Editing a minibinder against an SCP2 domain-containing protein

The target was an SCP2 domain-containing protein from a Poribacteria bacterium.

Target sequence: MPRRYVQRGLIFSFFTPKKLLDFIGIIRYVTSQTMAIFETPDQLYNYISKLFEEIATLPEAKEALKSVTLNVQFNYSAPDCQMTLTAANGEYTIARGPCDDTSPDVELTMTGDVAHKFWTGELNVMGAITTREIGVIGSLGKVMQLAPLIKTAVRYNRERATSFNF

Starting binder sequence: MSRREELIEDLEQSIQNSKNFFEYSKRRTGITDEERAKDVADYYRGMANYRAFLIEELIEEEEE

Predicted complex (target, then binder):
Amino acid sequence: MPRRYVQRGLIFSFFTPKKLLDFIGIIRYVTSQTMAIFETPDQLYNYISKLFEEIATLPEAKEALKSVTLNVQFNYSAPDCQMTLTAANGEYTIARGPCDDTSPDVELTMTGDVAHKFWTGELNVMGAITTREIGVIGSLGKVMQLAPLIKTAVRYNRERATSFNF
Amino acid sequence: MSRREELIEDLEQSIQNSKNFFEYSKRRTGITDEERAKDVADYYRGMANYRAFLIEELIEEEEE
Repeated sequence: MPRRYVQRGLIFSFFTPKKLLDFIGIIRYVTSQTMAIFETPDQLYNYISKLFEEIATLPEAKEALKSVTLNVQFNYSAPDCQMTLTAANGEYTIARGPCDDTSPDVELTMTGDVAHKFWTGELNVMGAITTREIGVIGSLGKVMQLAPLIKTAVRYNRERATSFNF
Repeated sequence: MSRREELIEDLEQSIQNSKNFFEYSKRRTGITDEERAKDVADYYRGMANYRAFLIEELIEEEEE
């Protein structure tokens, strides 16, 4: 049996039908788990912007932002998507595209899959910076002003995901 | 893992993150010594606020 003949629907015709269908299911499940989590820029943008909209009224989010003045530009790839978080005067906005007429305080570059790991709390951020999974231009120190807000967002996002069937 | 255990792990991770940031900052090129010192000061100010946030959350968990 040639071990590389999986191309006719990922199936070798040499197996019994039932075991072959079980094996196909495993392969399809594994390959779907390795595809990019966001297929389109809109999916990525809406995922993050909705998360921030949903936490905007939480007391801890408002307190975290009272003394924050910061522009963070995210340059995502796979899919290509730029977005800017602007925090000032106890408020924040998320907008599509680069920072407007000014340079951002920091630019962060990462794939959509890395971004999803970040926002679900599955990513060690300083490790990712060291390994170049996250690119940094500008002031990483200033981004720490957002750490309580980011932790709140990550916790909210994880609890929402695990409560899927409520 | 309980929420209390998660908060303790976050506090422990914050110590390692500070060490990693310090090493990152020392090796960073293309900035002046003054810019480096400011970035470090901004980081540790933010980290102190983050740790205070985690401690407040942990205290709330223990008041049950």

All structures and outcomes described here came from computation, and none was measured at the bench.

The first step made the edit F53→R in the binder's second helix, where the phenylalanine had rested on target P148. With arginine present, the predicted hold on the target loosened greatly. R53 formed a salt bridge with target E63, but the binder shifted, giving up some packing on target M126, M144 and A147 while picking up Q145. A charged side chain was probably a poor substitute for a ring against proline.

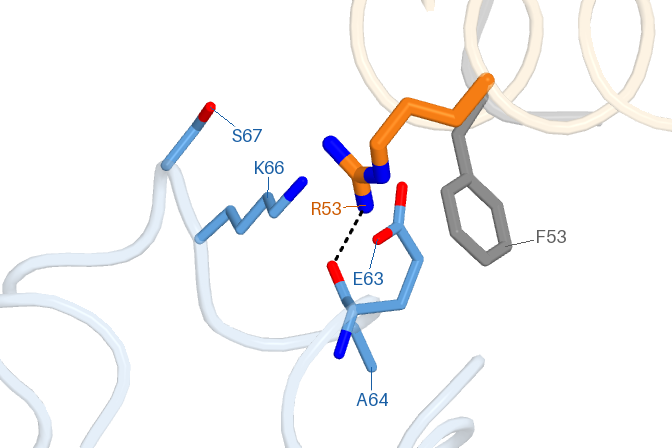
F53→R near target E63, K66 and S67, with the old binder laid onto the new pose, the old side chain gray, the new one orange and target residues blue. Here and below, any dashes link polar atoms that lie close in one sampled model; the description keeps to bonds found in a majority of the models.

Step 2 tried F53→Y at the same contact with target P148. After this edit, the modelled binder held on more loosely than the baseline, still the starting design. The ring stayed on P148, and binder F21 even gained target M126, so the contacts did not explain the loss. Perhaps the hydroxyl was awkward to accommodate.

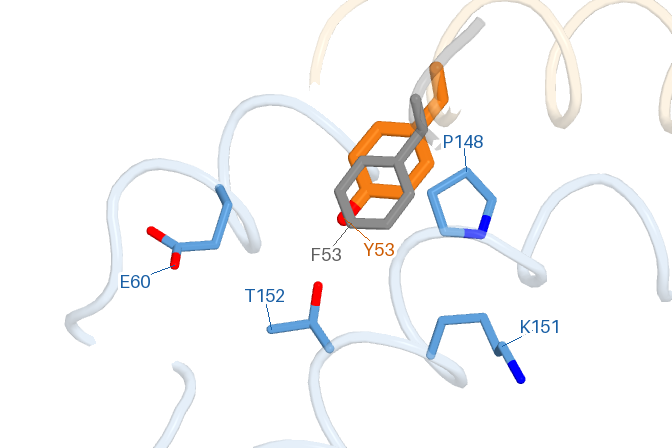
F53→Y with target E60, P148, K151 and T152.

Step 3 made Y24→W in the first helix, where the tyrosine had lain against target M126, I129 and L140. The tryptophan improved predicted binding and became part of the baseline. It kept those partners and also reached target V136, while binder F21 settled onto M126. The larger indole presumably covered this hydrophobic patch more fully.

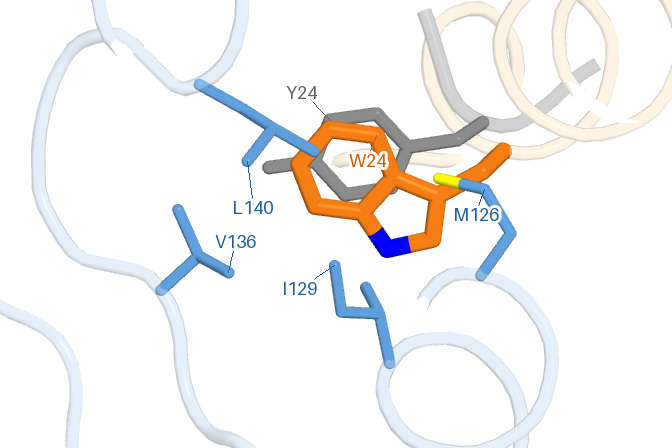
Y24→W among target M126, I129, V136 and L140.

Step 4 made D10→M, replacing a first-helix aspartate that paired with target K151. This probably left the binder much weaker, as the prediction could no longer place it reliably. Methionine cannot answer a lysine's charge, which suggested that the salt bridge helped anchor this helix.

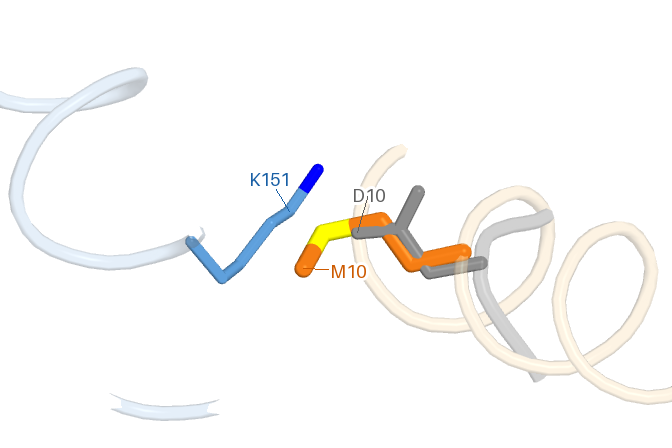
D10→M beside target K151, with the variant laid onto the earlier pose.

Step 5 combined R3→D, E6→A, W24→M and Y50→M. Binder R3 had lain against the like-charged target R155, E6 had paired with R158, W24 had covered the hydrophobic patch, and Y50 had spanned A147, P148 and K151. Owing to these edits, the modelled complex weakened sharply, and no dependable pose emerged. Losing a salt bridge and two aromatic rings was a plausible cause, though no one edit could be blamed.

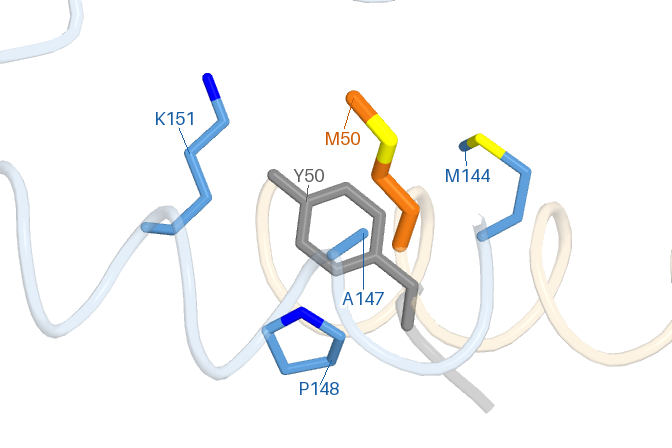
Y50→M with target M144, A147, P148 and K151.

Step 6 brought N20→W, W24→I, D39→Y and D42→Q. Binder N20 had touched target M126, next to W24 on its patch. In the second helix, D39 had hydrogen-bonded to target S139 and the backbone of L140 and G141, and D42 had lain on G141 and K142. With all four in place, the predicted hold was far looser and the binder's position uncertain. Shrinking W24 or disrupting the hydrogen bonds of D39 could each have contributed.

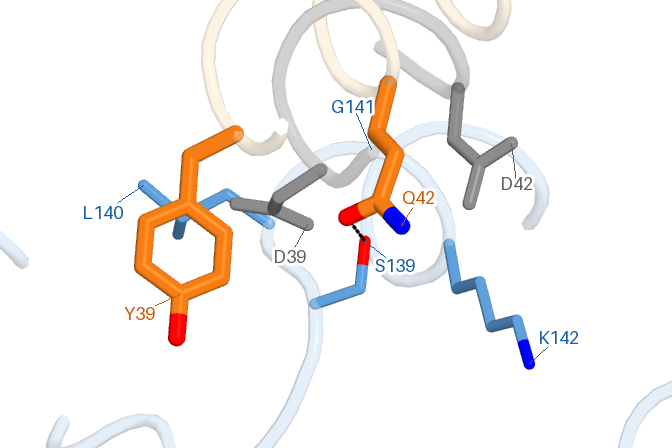
D39→Y and D42→Q beside target S139, L140, G141 and K142.

Step 7 made R3→E, reversing the charge that sat against target R155. Afterwards the binder was predicted to hold on about as tightly as the baseline, and the edit was not kept. E3 only grazed R155, which paired with binder E57 instead. Relief from repulsion may have been offset by lost packing.

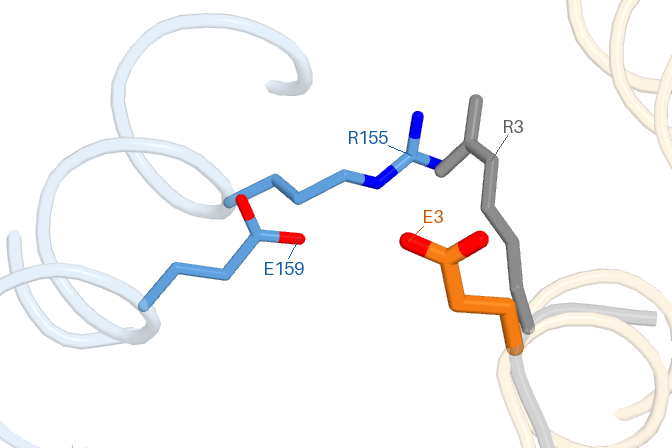
R3→E near target R155 and E159.

Step 8 put F53→W at the contact with target P148. Introduced into this binder, it had no appreciable effect on predicted binding and was not carried forward. W53 touched P148 and K151, and binder Y50 gained target M144. Taken with the arginine and tyrosine results, this suggested that a largely nonpolar ring suited the position, with no reward for extra size.

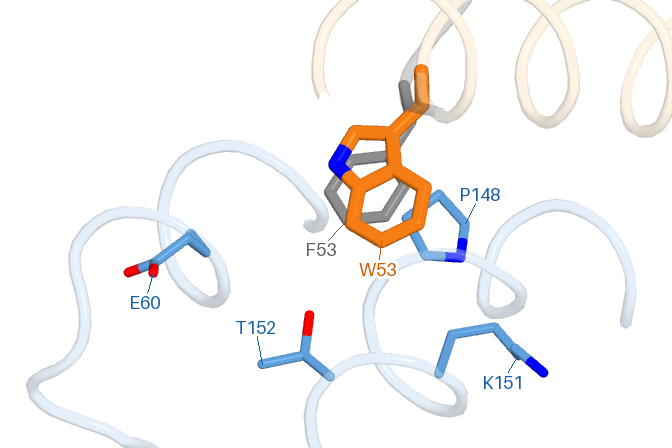
F53→W with target E60, P148, K151 and T152.

Step 9 combined E6→Q, N17→A, D42→L and F53→L. The old residues had met target R158, M126, G141 with K142, and P148, respectively. The set probably left the binder gripping far less tightly in the model. A17, L42 and L53 still touched the target, but Q6 had no lasting partner and the pose moved. Binder D10 lost target K151 to binder E57, and R3 and N20 lost their packing. Disturbed charge pairing along the first helix may have been part of the cost.

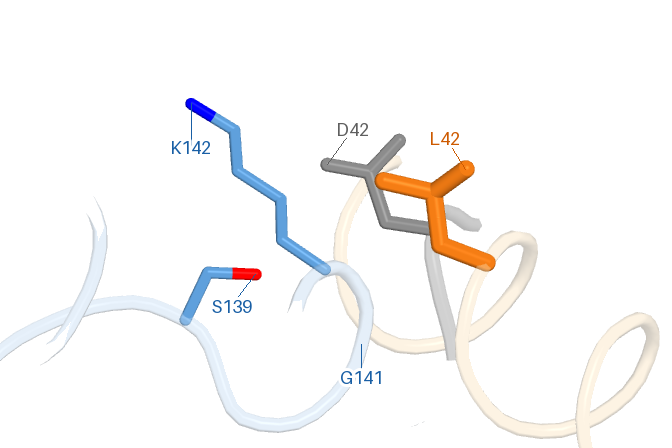
D42→L beside target S139, G141 and K142.

Step 10 made R3→Y, D10→E, N17→H and R28→K. Binder R3 had touched target R155, D10 had paired with K151, N17 had met M126, and R28, in the loop, had hydrogen-bonded to the backbone of G138. With these edits the computed complex became much weaker and had no trustworthy pose. D10→E and R28→K preserved charge, so reach and geometry may have mattered, but the effects could not be separated.

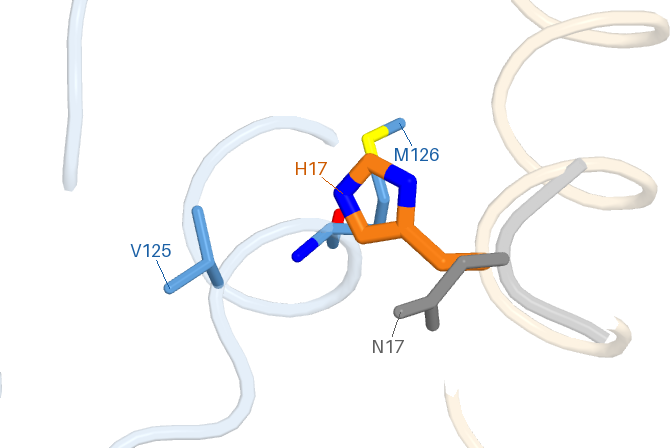
N17→H near target V125 and M126, with the variant laid onto the earlier pose.

Step 11 made D39→A alone, trimming the side chain that hydrogen-bonded to the target's S139–G141 stretch. With alanine there, the predicted hold loosened drastically, and the binder found no convincing placement. Target G141 begins a helix, where exposed backbone amides welcome a carboxylate, and a methyl group probably left them unsatisfied.

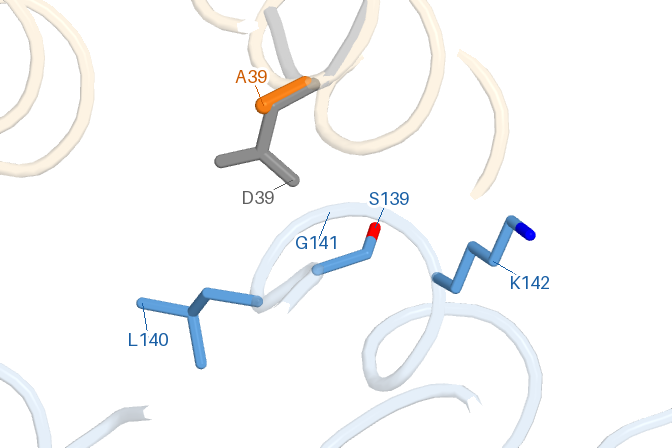
D39→A beside target S139, L140, G141 and K142, with the variant laid onto the earlier pose.

Step 12 tried D39→Y alone against that same stretch. After this edit too, the modelled binder held on far more loosely than the baseline, without a reliable pose. Since neither a small side chain nor a large one would do, the aspartate's short reach and charge seemed to be what counted. This edit could by itself have accounted for step 6.

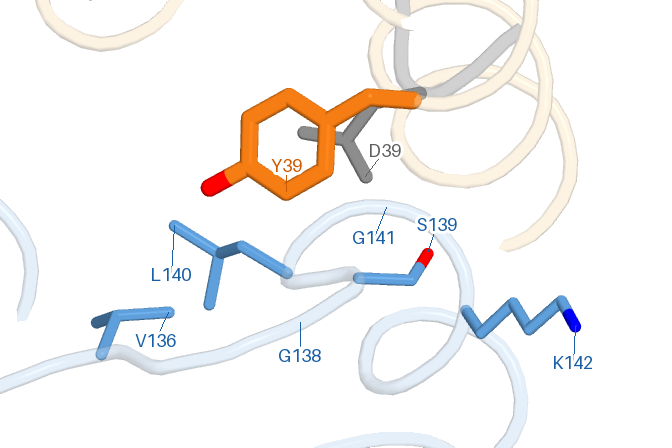
D39→Y with target V136 and G138 through K142, with the variant laid onto the earlier pose.

Step 13 combined R3→Y, G46→Y, M47→A and E57→L. Binder R3 had lain on target R155 and M47 on M144, while G46 had only brushed M144, and E57 had brushed E60 and R155. Together the edits improved predicted binding, and all four entered the baseline. Y46 spread over target K142, M144 and Q145, A47 hardly reached M144, Y3 lay on R155 without the charge repulsion, and L57 had no stable target contact. Binder E6 and L54 both gained target K151, while N20 slipped off M126 and D39 lost its hydrogen bond to S139, keeping those to the backbone. The new ring at 46, perhaps given room by A47, was an attractive explanation, but this step could not assign credit.

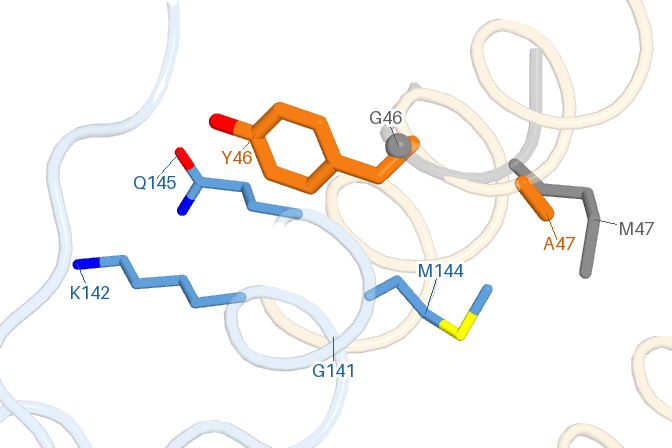
G46→Y and M47→A with target G141, K142, M144 and Q145.

Step 14 made L7→I, D39→L, D42→G and A47→F. Binder L7 and A47 had only skimmed target K151 and M144, respectively, while D39 had bonded to the backbone of L140 and G141, and D42 had rested on G141. The edits probably weakened binding greatly, as the model gave no credible pose. Losing D39 was a likely cause given steps 11 and 12, although glycine could also have destabilized the helix.

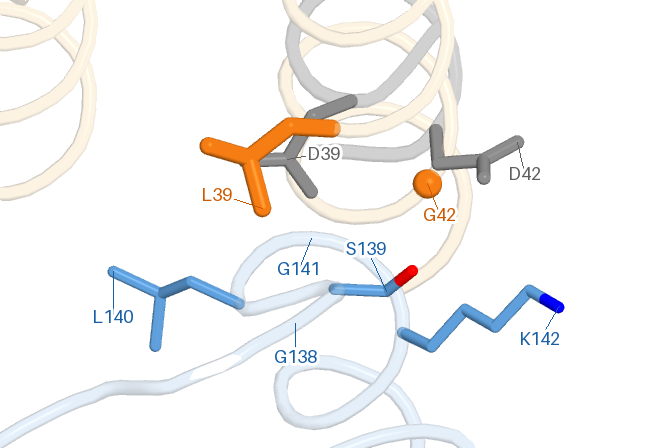
D39→L and D42→G beside target G138 through K142, with the variant laid onto the earlier pose.

Step 15 made N20→D, at a first-helix position now in only faint contact with target M126. The predicted complex stayed about as strong as before, and the baseline was retained. D20 lay against M126, binder E6 gained target R155 and W24 gained T130, while F53 lost K151. These exchanges apparently added up to little.

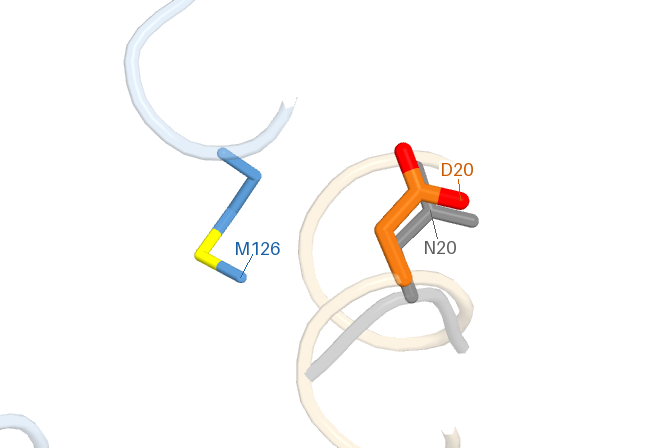
N20→D beside target M126.

Step 16 made Y46→K, replacing the ring that covered target K142, M144 and Q145. With lysine present, the predicted hold became far looser and the pose could not be established. Earlier baselines had docked with glycine here, albeit alongside M47, so the missing ring may not have been the whole reason. A positive charge next to target K142 probably added to the cost.

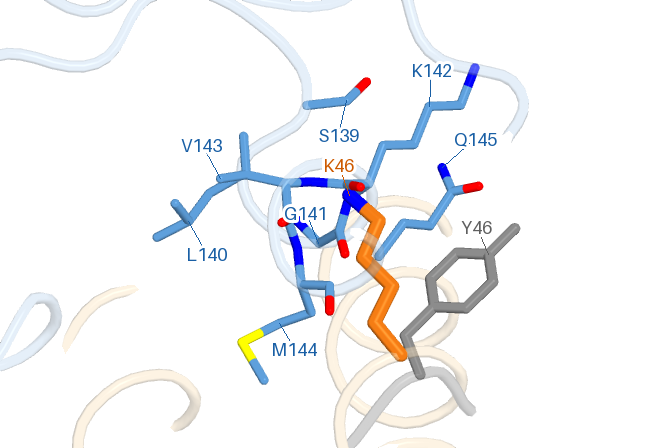
Y46→K with target S139 through Q145, with the variant laid onto the earlier pose.

Step 17 made E23→V, at a first-helix position with no persistent target contact. After the edit, the binder was expected to hold on about as tightly as the baseline, which was left unchanged. V23 also stayed clear of the target, which probably explained the indifference, and binder D10 gained some packing on target K151.

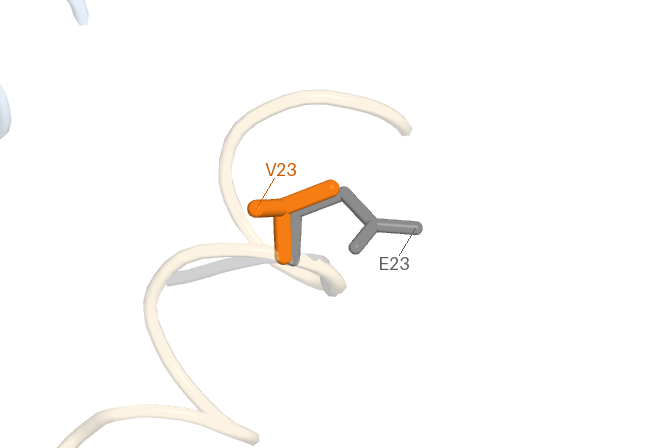
E23→V, with no target residue close enough to be drawn.

The best design was the one from step 13, carrying R3→Y, Y24→W, G46→Y, M47→A and E57→L. It had a confidently modelled interface and was predicted to bind far better than the start.

Final binder sequence: MSYREELIEDLEQSIQNSKNFFEWSKRRTGITDEERAKDVADYYRYAANYRAFLIELLIEEEEE

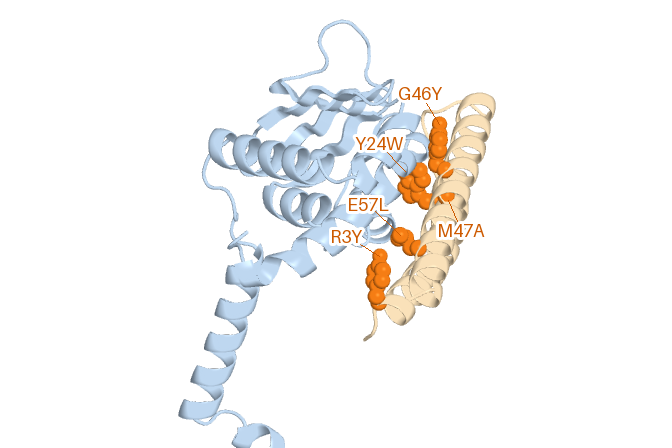
The final complex, with the target pale blue, the binder pale orange and the side chains that differ from the start as orange spheres.

The predictions favored a binder that laid aromatic rings on the target's nonpolar surfaces and anchored them with short acids. Tryptophan at binder position 24, helped by F21, suited the patch of target M126, I129, V136 and L140. Binder Y43, Y46 and Y50 covered the target helix from G141 to K151, and position 53 did best with phenylalanine or tryptophan against target P148. The clearest polar needs were aspartate at 39, for the backbone of target L140 and G141, and aspartate at 10, for target K151. Binder E6 and R28 supplied further links to target R158 and G138, though neither was tested alone. Positions 3, 20 and 23 tolerated the single edits tried. The predictions argued against removing either anchoring aspartate, putting lysine at 46, or placing arginine or tyrosine at 53.